Interviewer: The target is bacterial archease: MGKYKILEHTADVGIEARGETLKEAFANTASGMLSIMIDPEKVGEKESYSLKVKGRDEKELLVAFLSELLYKYEVNDFLPKRVSISLLTDKELKAEVYGEKIDLKRHTIDTEIKAVTYHQLAIEKNKNWKIRVIFDI

The starting nanobody, numbered sequentially like the target, is: QVQLQESGGGLVQAGGSLRLSCAASAALSSFEFIGWYRQAPGKERAAAAAAFSNGGIYAADSVKGRFTISRDNAKNTVYLQMNSLKPEDTAVYYCAAKPFGSRLVSYWGQGTQVTVSS

A model of the two together, with the target as the first chain:
Amino acid sequence: MGKYKILEHTADVGIEARGETLKEAFANTASGMLSIMIDPEKVGEKESYSLKVKGRDEKELLVAFLSELLYKYEVNDFLPKRVSISLLTDKELKAEVYGEKIDLKRHTIDTEIKAVTYHQLAIEKNKNWKIRVIFDI
Amino acid sequence: QVQLQESGGGLVQAGGSLRLSCAASAALSSFEFIGWYRQAPGKERAAAAAAFSNGGIYAADSVKGRFTISRDNAKNTVYLQMNSLKPEDTAVYYCAAKPFGSRLVSYWGQGTQVTVSS
Repeated sequence: MGKYKILEHTADVGIEARGETLKEAFANTASGMLSIMIDPEKVGEKESYSLKVKGRDEKELLVAFLSELLYKYEVNDFLPKRVSISLLTDKELKAEVYGEKIDLKRHTIDTEIKAVTYHQLAIEKNKNWKIRVIFDI
Repeated sequence: QVQLQESGGGLVQAGGSLRLSCAASAALSSFEFIGWYRQAPGKERAAAAAAFSNGGIYAADSVKGRFTISRDNAKNTVYLQMNSLKPEDTAVYYCAAKPFGSRLVSYWGQGTQVTVSS
């Protein structure tokens, strides 16, 4: 054993989401991301916005999708309660995002997510779709 | 306290371009994000574009493909390149930054006027 050891400093949390379709698995991944941040039963669907992202493959598309939700939360205080995906190809995703702005009287944020990561990112299909994603907190 | 100083606003014809600059008195790495909000006459202030410390970029739908945010970490400066400007882009543009650990945007510049004539 040497004179010192480099310690891991990254705090991470991950989710595994499933769906019968890839759209469903993507939407359930977004729901899982919200549940890390806040009790989803505390979030209403008072407002919505349209989301469009592109990627070179399904993994890049997933990261772009989740990152756009997170950036909109950070910049506009919008909590993404539910996502309705209208288009999902291997290069493009279009969706409507339903939710509401943070109201500190009603909303307690349990965890702030810093980033969506590629670490151990997986999109797999056996009978159903399974997505694994790890967030930096 | 951190100071944000905007420059580069002005009058431009529709279809033209402007580049806004925001010089920060602190390292850009100390912010979760730094970017630009704008307030058009009679409207609420709204986010236009932001650069995140992790390399992520936010742009409002109304400016995607036309506005590009970039940063120069050595100069502690953030730029907003505005192309294909439209009259509806007329607003006061504010540089704004959210430090790590804050739920709120805590630092605001004084604003720079951008006016797009038809």

Designer: Every structure and binding outcome here is computed rather than measured.

Interviewer: The first candidate changes the binder's F to W at position 52 and R to N at position 103. What happens?

Designer: F52, in CDR2, rests against the target's Y71, E74 and V75. R103, in CDR3, contacts target L104 and forms a salt bridge with E112. Predicted affinity decreases sharply, and no reliable pose emerges. Tryptophan may be too bulky, or asparagine too short to reach, but I cannot separate the two.

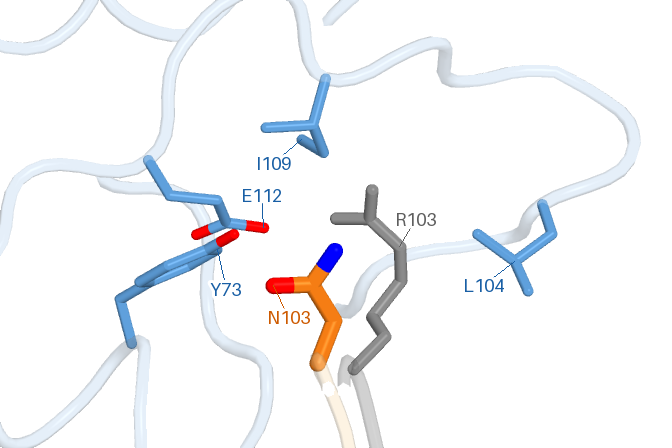
R to N at binder position 103, overlaid on the earlier pose near target L104 and E112, with the old side chain gray, the new one orange and target residues blue. Throughout, dashed lines are the polar contacts of just the one model drawn; the text goes by what most predictions agree on, which may be fewer bonds.

Interviewer: What about A to P at position 50 with Y to Q at position 58?

Designer: Both are in CDR2. A50 grazes target V75, while Y58 lies against Y71, K72 and V75 and hydrogen-bonds to N76. This is a much poorer predicted binder, with no dependable placement. Proline could distort the backbone, and glutamine gives up a broad aromatic face.

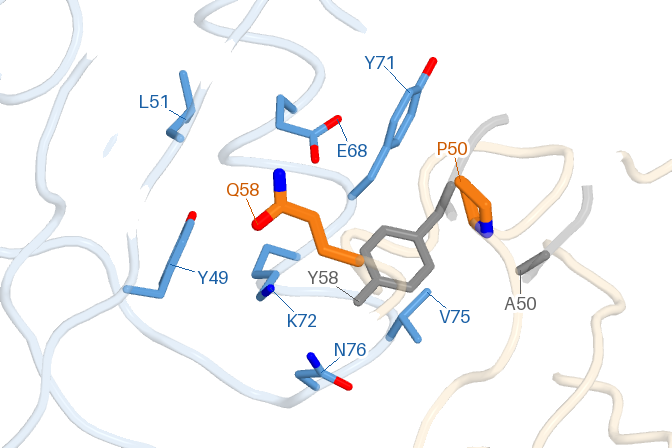
Y to Q at position 58 and A to P at position 50, overlaid on the earlier pose near target Y71, K72, V75 and N76.

Interviewer: And E to R at position 32, with I to F at position 57?

Designer: E32, in CDR1, sits near the like charge of target E74, and I57, in CDR2, only brushes Y71. The pair is predicted to improve binding and becomes the running best. R32 forms salt bridges with target E74 and E112, while F57 stays peripheral and binder Y58 loses its bond to N76. Turning repulsion into attraction is the likely benefit, though the changes come together.

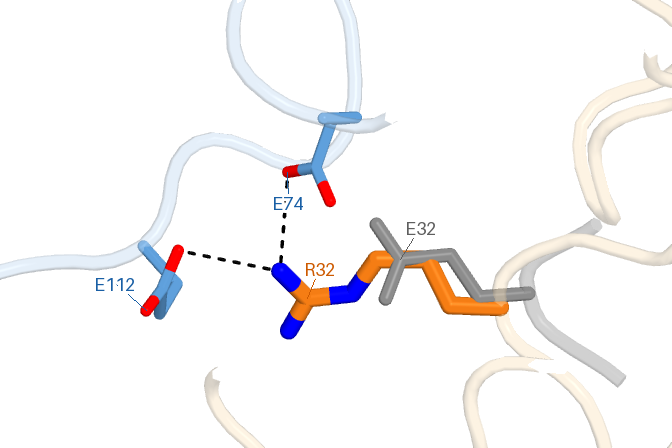
E to R at position 32, with target E74 and E112.

Interviewer: Next comes A to W at position 50 and N to W at position 54.

Designer: A50 has its light contact with target V75, and N54, also in CDR2, skims Y71, K114 and A115. The combination is computed to be strongly unfavorable. The binder finds no convincing pose, perhaps because there is too little room for one or both large rings.

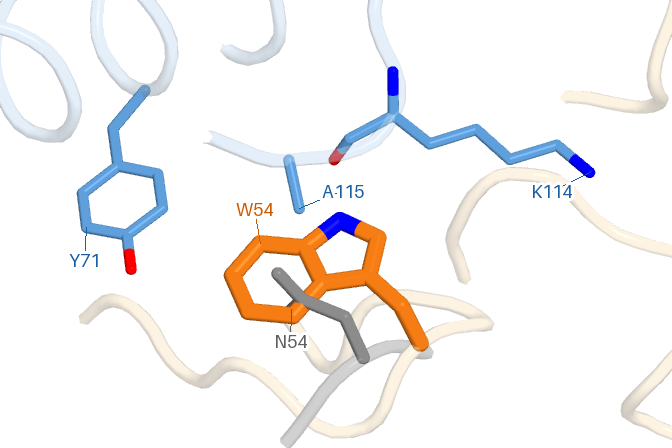
N to W at position 54, with target Y71, K114 and A115.

Interviewer: How does Y to W at position 58 do alone?

Designer: In the running best, Y58 covers the target's Y71, K72 and V75 and hydrogen-bonds to K72. Predicted affinity increases, so this change is carried forward. W58 keeps that packing and hydrogen-bonds to target E68 instead. The indole probably suits this helical surface by offering a wider face along with an NH donor for the carboxylate.

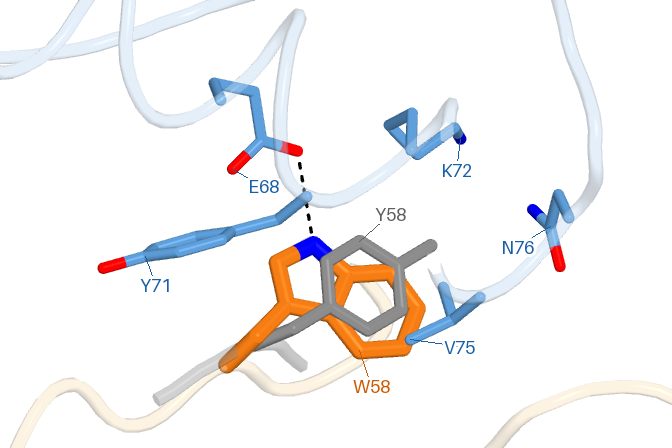
Y to W at position 58, with target E68, Y71, K72 and V75.

Interviewer: Suppose we change R to D at position 32 and F to V at position 57.

Designer: R32 now lies against target E74 and K114, pairs with E74's charge and hydrogen-bonds to the I113 backbone. F57 hardly meets Y71. The candidate is a poorer predicted binder. D32 puts a negative charge back beside E74, while V57 remains marginal, so repulsion is the likelier explanation.

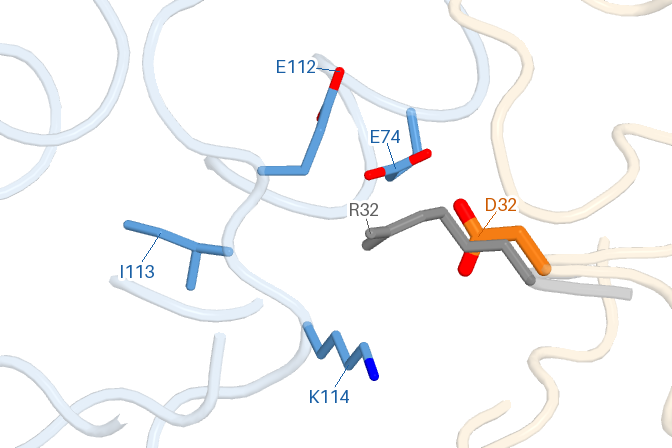
R to D at position 32, with target E74, E112, I113 and K114.

Interviewer: What of F to Y at position 52 with W to K at position 58?

Designer: Both rings rest on the target's Y71 and V75, with F52 also reaching E74, and W58 reaching K72 and bonding to E68. These changes are predicted to impair binding severely, leaving the pose uncertain. Lysine removes a ring and may bring positive charge near K72, while tyrosine's hydroxyl may fit badly.

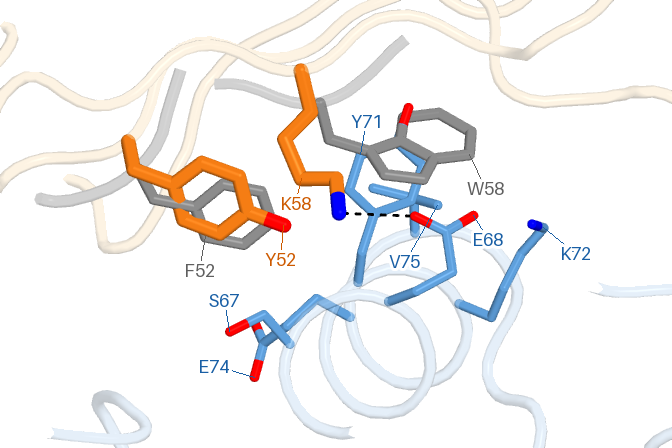
W to K at position 58 and F to Y at position 52, with target E68, Y71, K72, E74 and V75.

Interviewer: Now take F to D at position 57 and R to Y at position 103.

Designer: F57 just brushes target Y71. R103 contacts target L104 and I109, bonds to the I109 backbone and forms a salt bridge with E112. The result is a better predicted binder and the new running best. Y103 packs against target L104, I109 and E112, and D57 stays at the margin. Binder R32 gains packing and a salt bridge with E112, and binder N54 bonds to the K114 backbone. Tyrosine may suit the hydrophobic patch while freeing E112 for R32, but neither change is isolated.

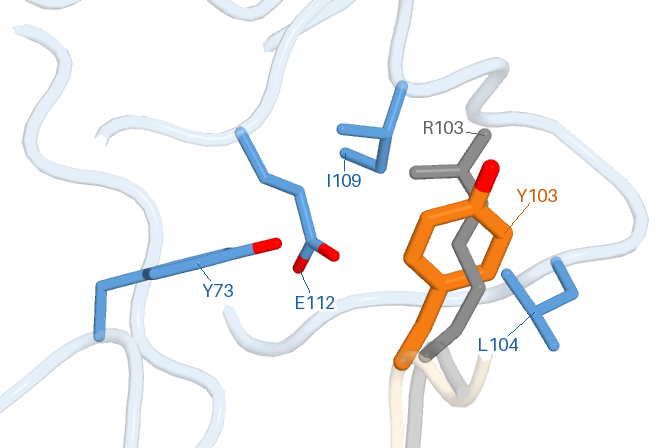
R to Y at position 103, with target L104, I109 and E112.

Interviewer: And K to R at position 98, with Y to R at position 103?

Designer: K98, in CDR3, forms a salt bridge with target E74 and bonds to its backbone, while Y103 covers target L104, I109 and E112. Predicted affinity decreases greatly. R98 retains the salt bridge but loses the backbone bond. R103 recovers its earlier contacts, and binder R32 stops packing on E112. Arginine apparently reproduces lysine's charge without its geometry, though the lost ring may matter too.

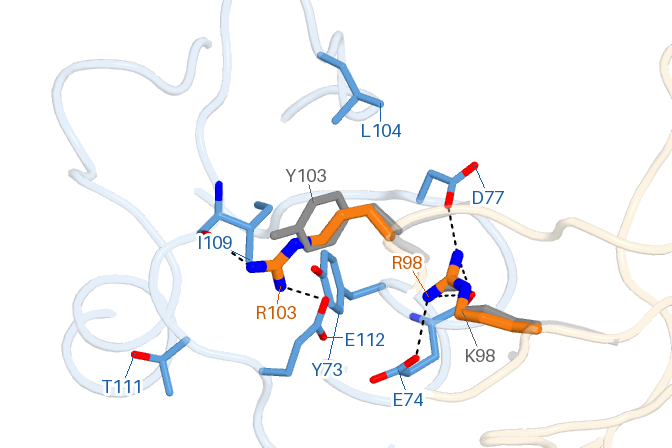
Y to R at position 103 and K to R at position 98, with target E74, L104, I109 and E112.

Interviewer: How about R to K at position 32 and F to Y at position 52?

Designer: R32 bridges target E74 and E112, packs on E112 and bonds to the I113 backbone. F52 sits on Y71, E74 and V75. The pair is computed to be highly unfavorable. K32 keeps the salt bridges and packs on E74 instead, but loses the backbone bond. Y52 no longer packs on V75, and binder N54 loses its bond to K114. Either similar-looking replacement could be upsetting a close fit.

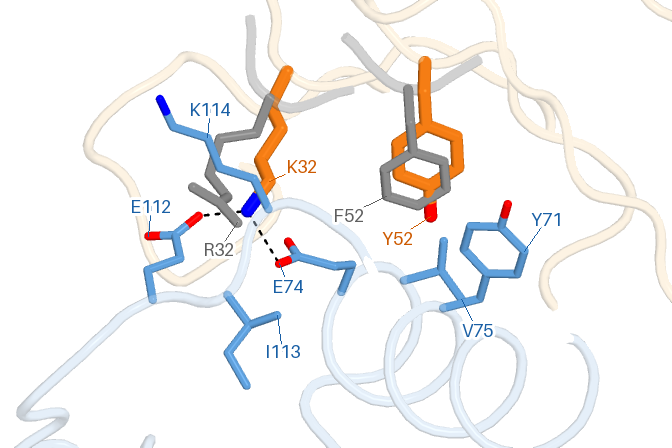
R to K at position 32 and F to Y at position 52, with target Y71, E74, V75, E112 and I113.

Interviewer: What happens with G to L at position 56 and D to I at position 57?

Designer: These CDR2 residues each make only glancing contact with target Y71. The changes are predicted to impair binding greatly. L56 now packs on Y71, I57 has no persistent contact, and binder R32 loses its packing on E112. The contacts do not explain so large a drop, although the loop may need glycine's flexibility.

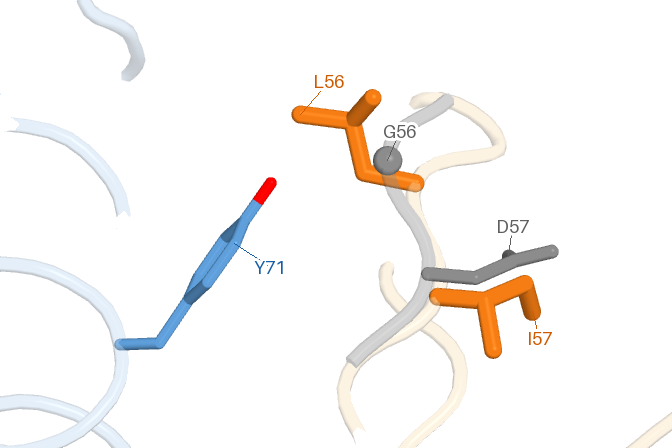
G to L at position 56 and D to I at position 57, with target Y71.

Interviewer: Consider F to G at position 52 with K to Y at position 98.

Designer: F52 lies over the target's Y71, E74 and V75, and K98 holds E74 by its charge and backbone. This is a far poorer predicted binder, without a trustworthy pose. Glycine removes the packing ring and tyrosine removes the charge, and either loss could be enough.

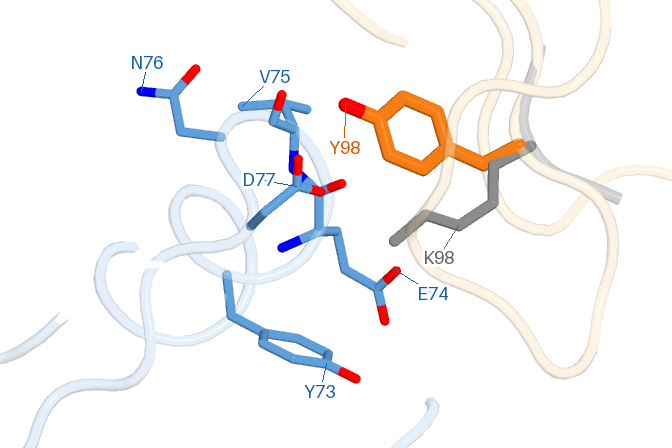
K to Y at position 98, overlaid on the earlier pose near target Y73, E74 and V75.

Interviewer: And G to R at position 56, with K to R at position 98?

Designer: G56 grazes target Y71, and K98 has its salt bridge and backbone bond with E74. Predicted affinity decreases steeply. R56 only skims target S67 and Y71. R98 bridges E74 and E112 but again lacks the backbone bond, while binder R32 loses its contacts with E112 and I113. The arginines at 98 and 32 may compete, though losing glycine could contribute.

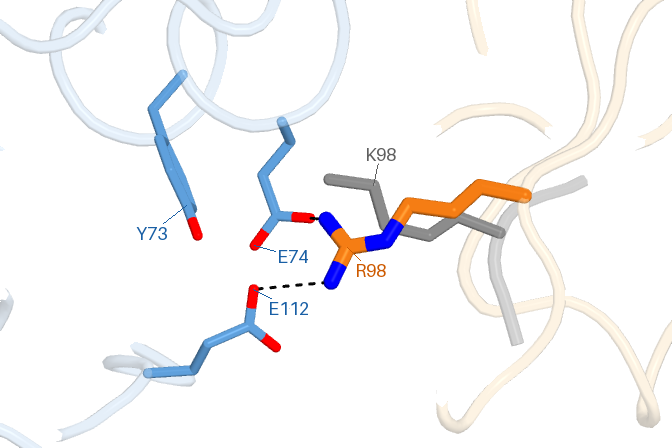
K to R at position 98, with target Y73, E74 and E112.

Interviewer: What does K to Y at position 98 do by itself?

Designer: It replaces the lysine that engages both the side chain and backbone of target E74. The change is computed to be very unfavorable, and no reliable pose remains. Here the effect belongs to position 98 alone, probably because a bulky, neutral ring cannot do the work of a compact charged tip.

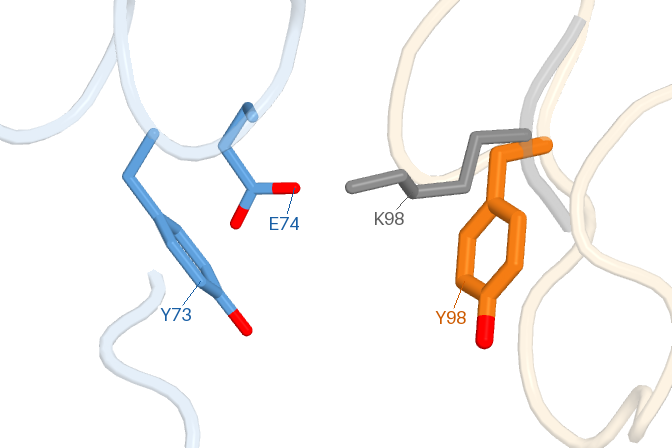
K to Y at position 98, overlaid on the earlier pose near target Y73 and E74.

Interviewer: How do F to Y at position 33 and F to I at position 100 fare?

Designer: F33, in CDR1, rests on target E74 and V75, and F100, in CDR3, lightly touches K114. Together they are predicted to impair binding substantially. Y33 keeps the packing and adds a hydrogen bond to the E74 backbone, while I100 has no lasting target contact. The contacts alone do not explain this. Burying a hydroxyl may be costly, or F100 may support its loop.

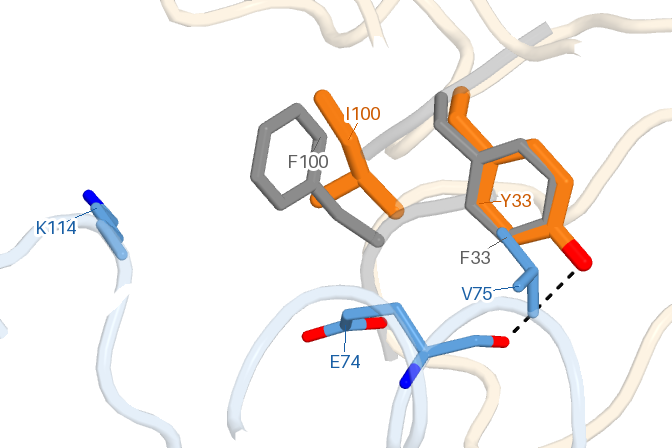
F to Y at position 33 and F to I at position 100, with target E74, V75 and K114.

Interviewer: Which design comes out best overall?

Designer: The one carrying R32, D57, W58 and Y103. It is a far better predicted binder than the start, with a confidently modelled interface: QVQLQESGGGLVQAGGSLRLSCAASAALSSFRFIGWYRQAPGKERAAAAAAFSNGGDWAADSVKGRFTISRDNAKNTVYLQMNSLKPEDTAVYYCAAKPFGSYLVSYWGQGTQVTVSS

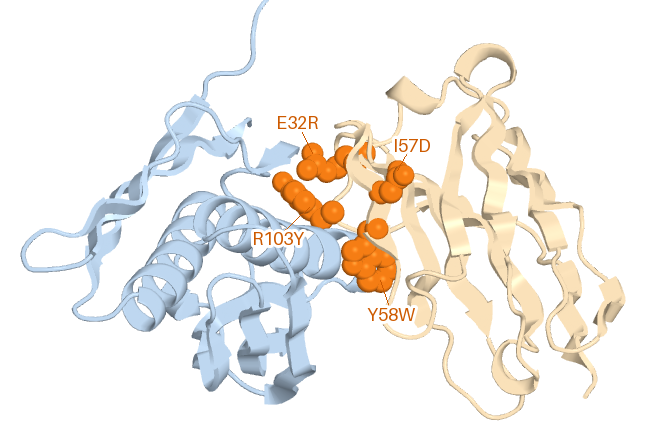
The whole final complex, with the target pale blue, the binder pale orange and side chains that differ from the start as orange spheres.

Interviewer: So what does this target want from a binder?

Designer: The predictions favor aromatic packing around the target's Y71 and V75, from binder F33, F52 and W58, with W58 also bonding to E68. In the framework, binder Y37 bonds to the V75 backbone and A47 packs against that residue. Target E74 and E112 call for precisely placed positive charge, with lysine at binder position 98 and arginine at 32, each also reaching the target backbone. Tyrosine at 103 appears to suit target L104 and I109. At the edges, binder N54 meets target K114 and A115, and binder L104 meets target D77.

The predictions argue against an acid at 32 and against replacing K98. Less certainly, since the changes come in pairs, they discourage altering A50, F52 or G56, or removing the ring at 58. Keeping a charge or adding a contact does not guarantee better predicted binding.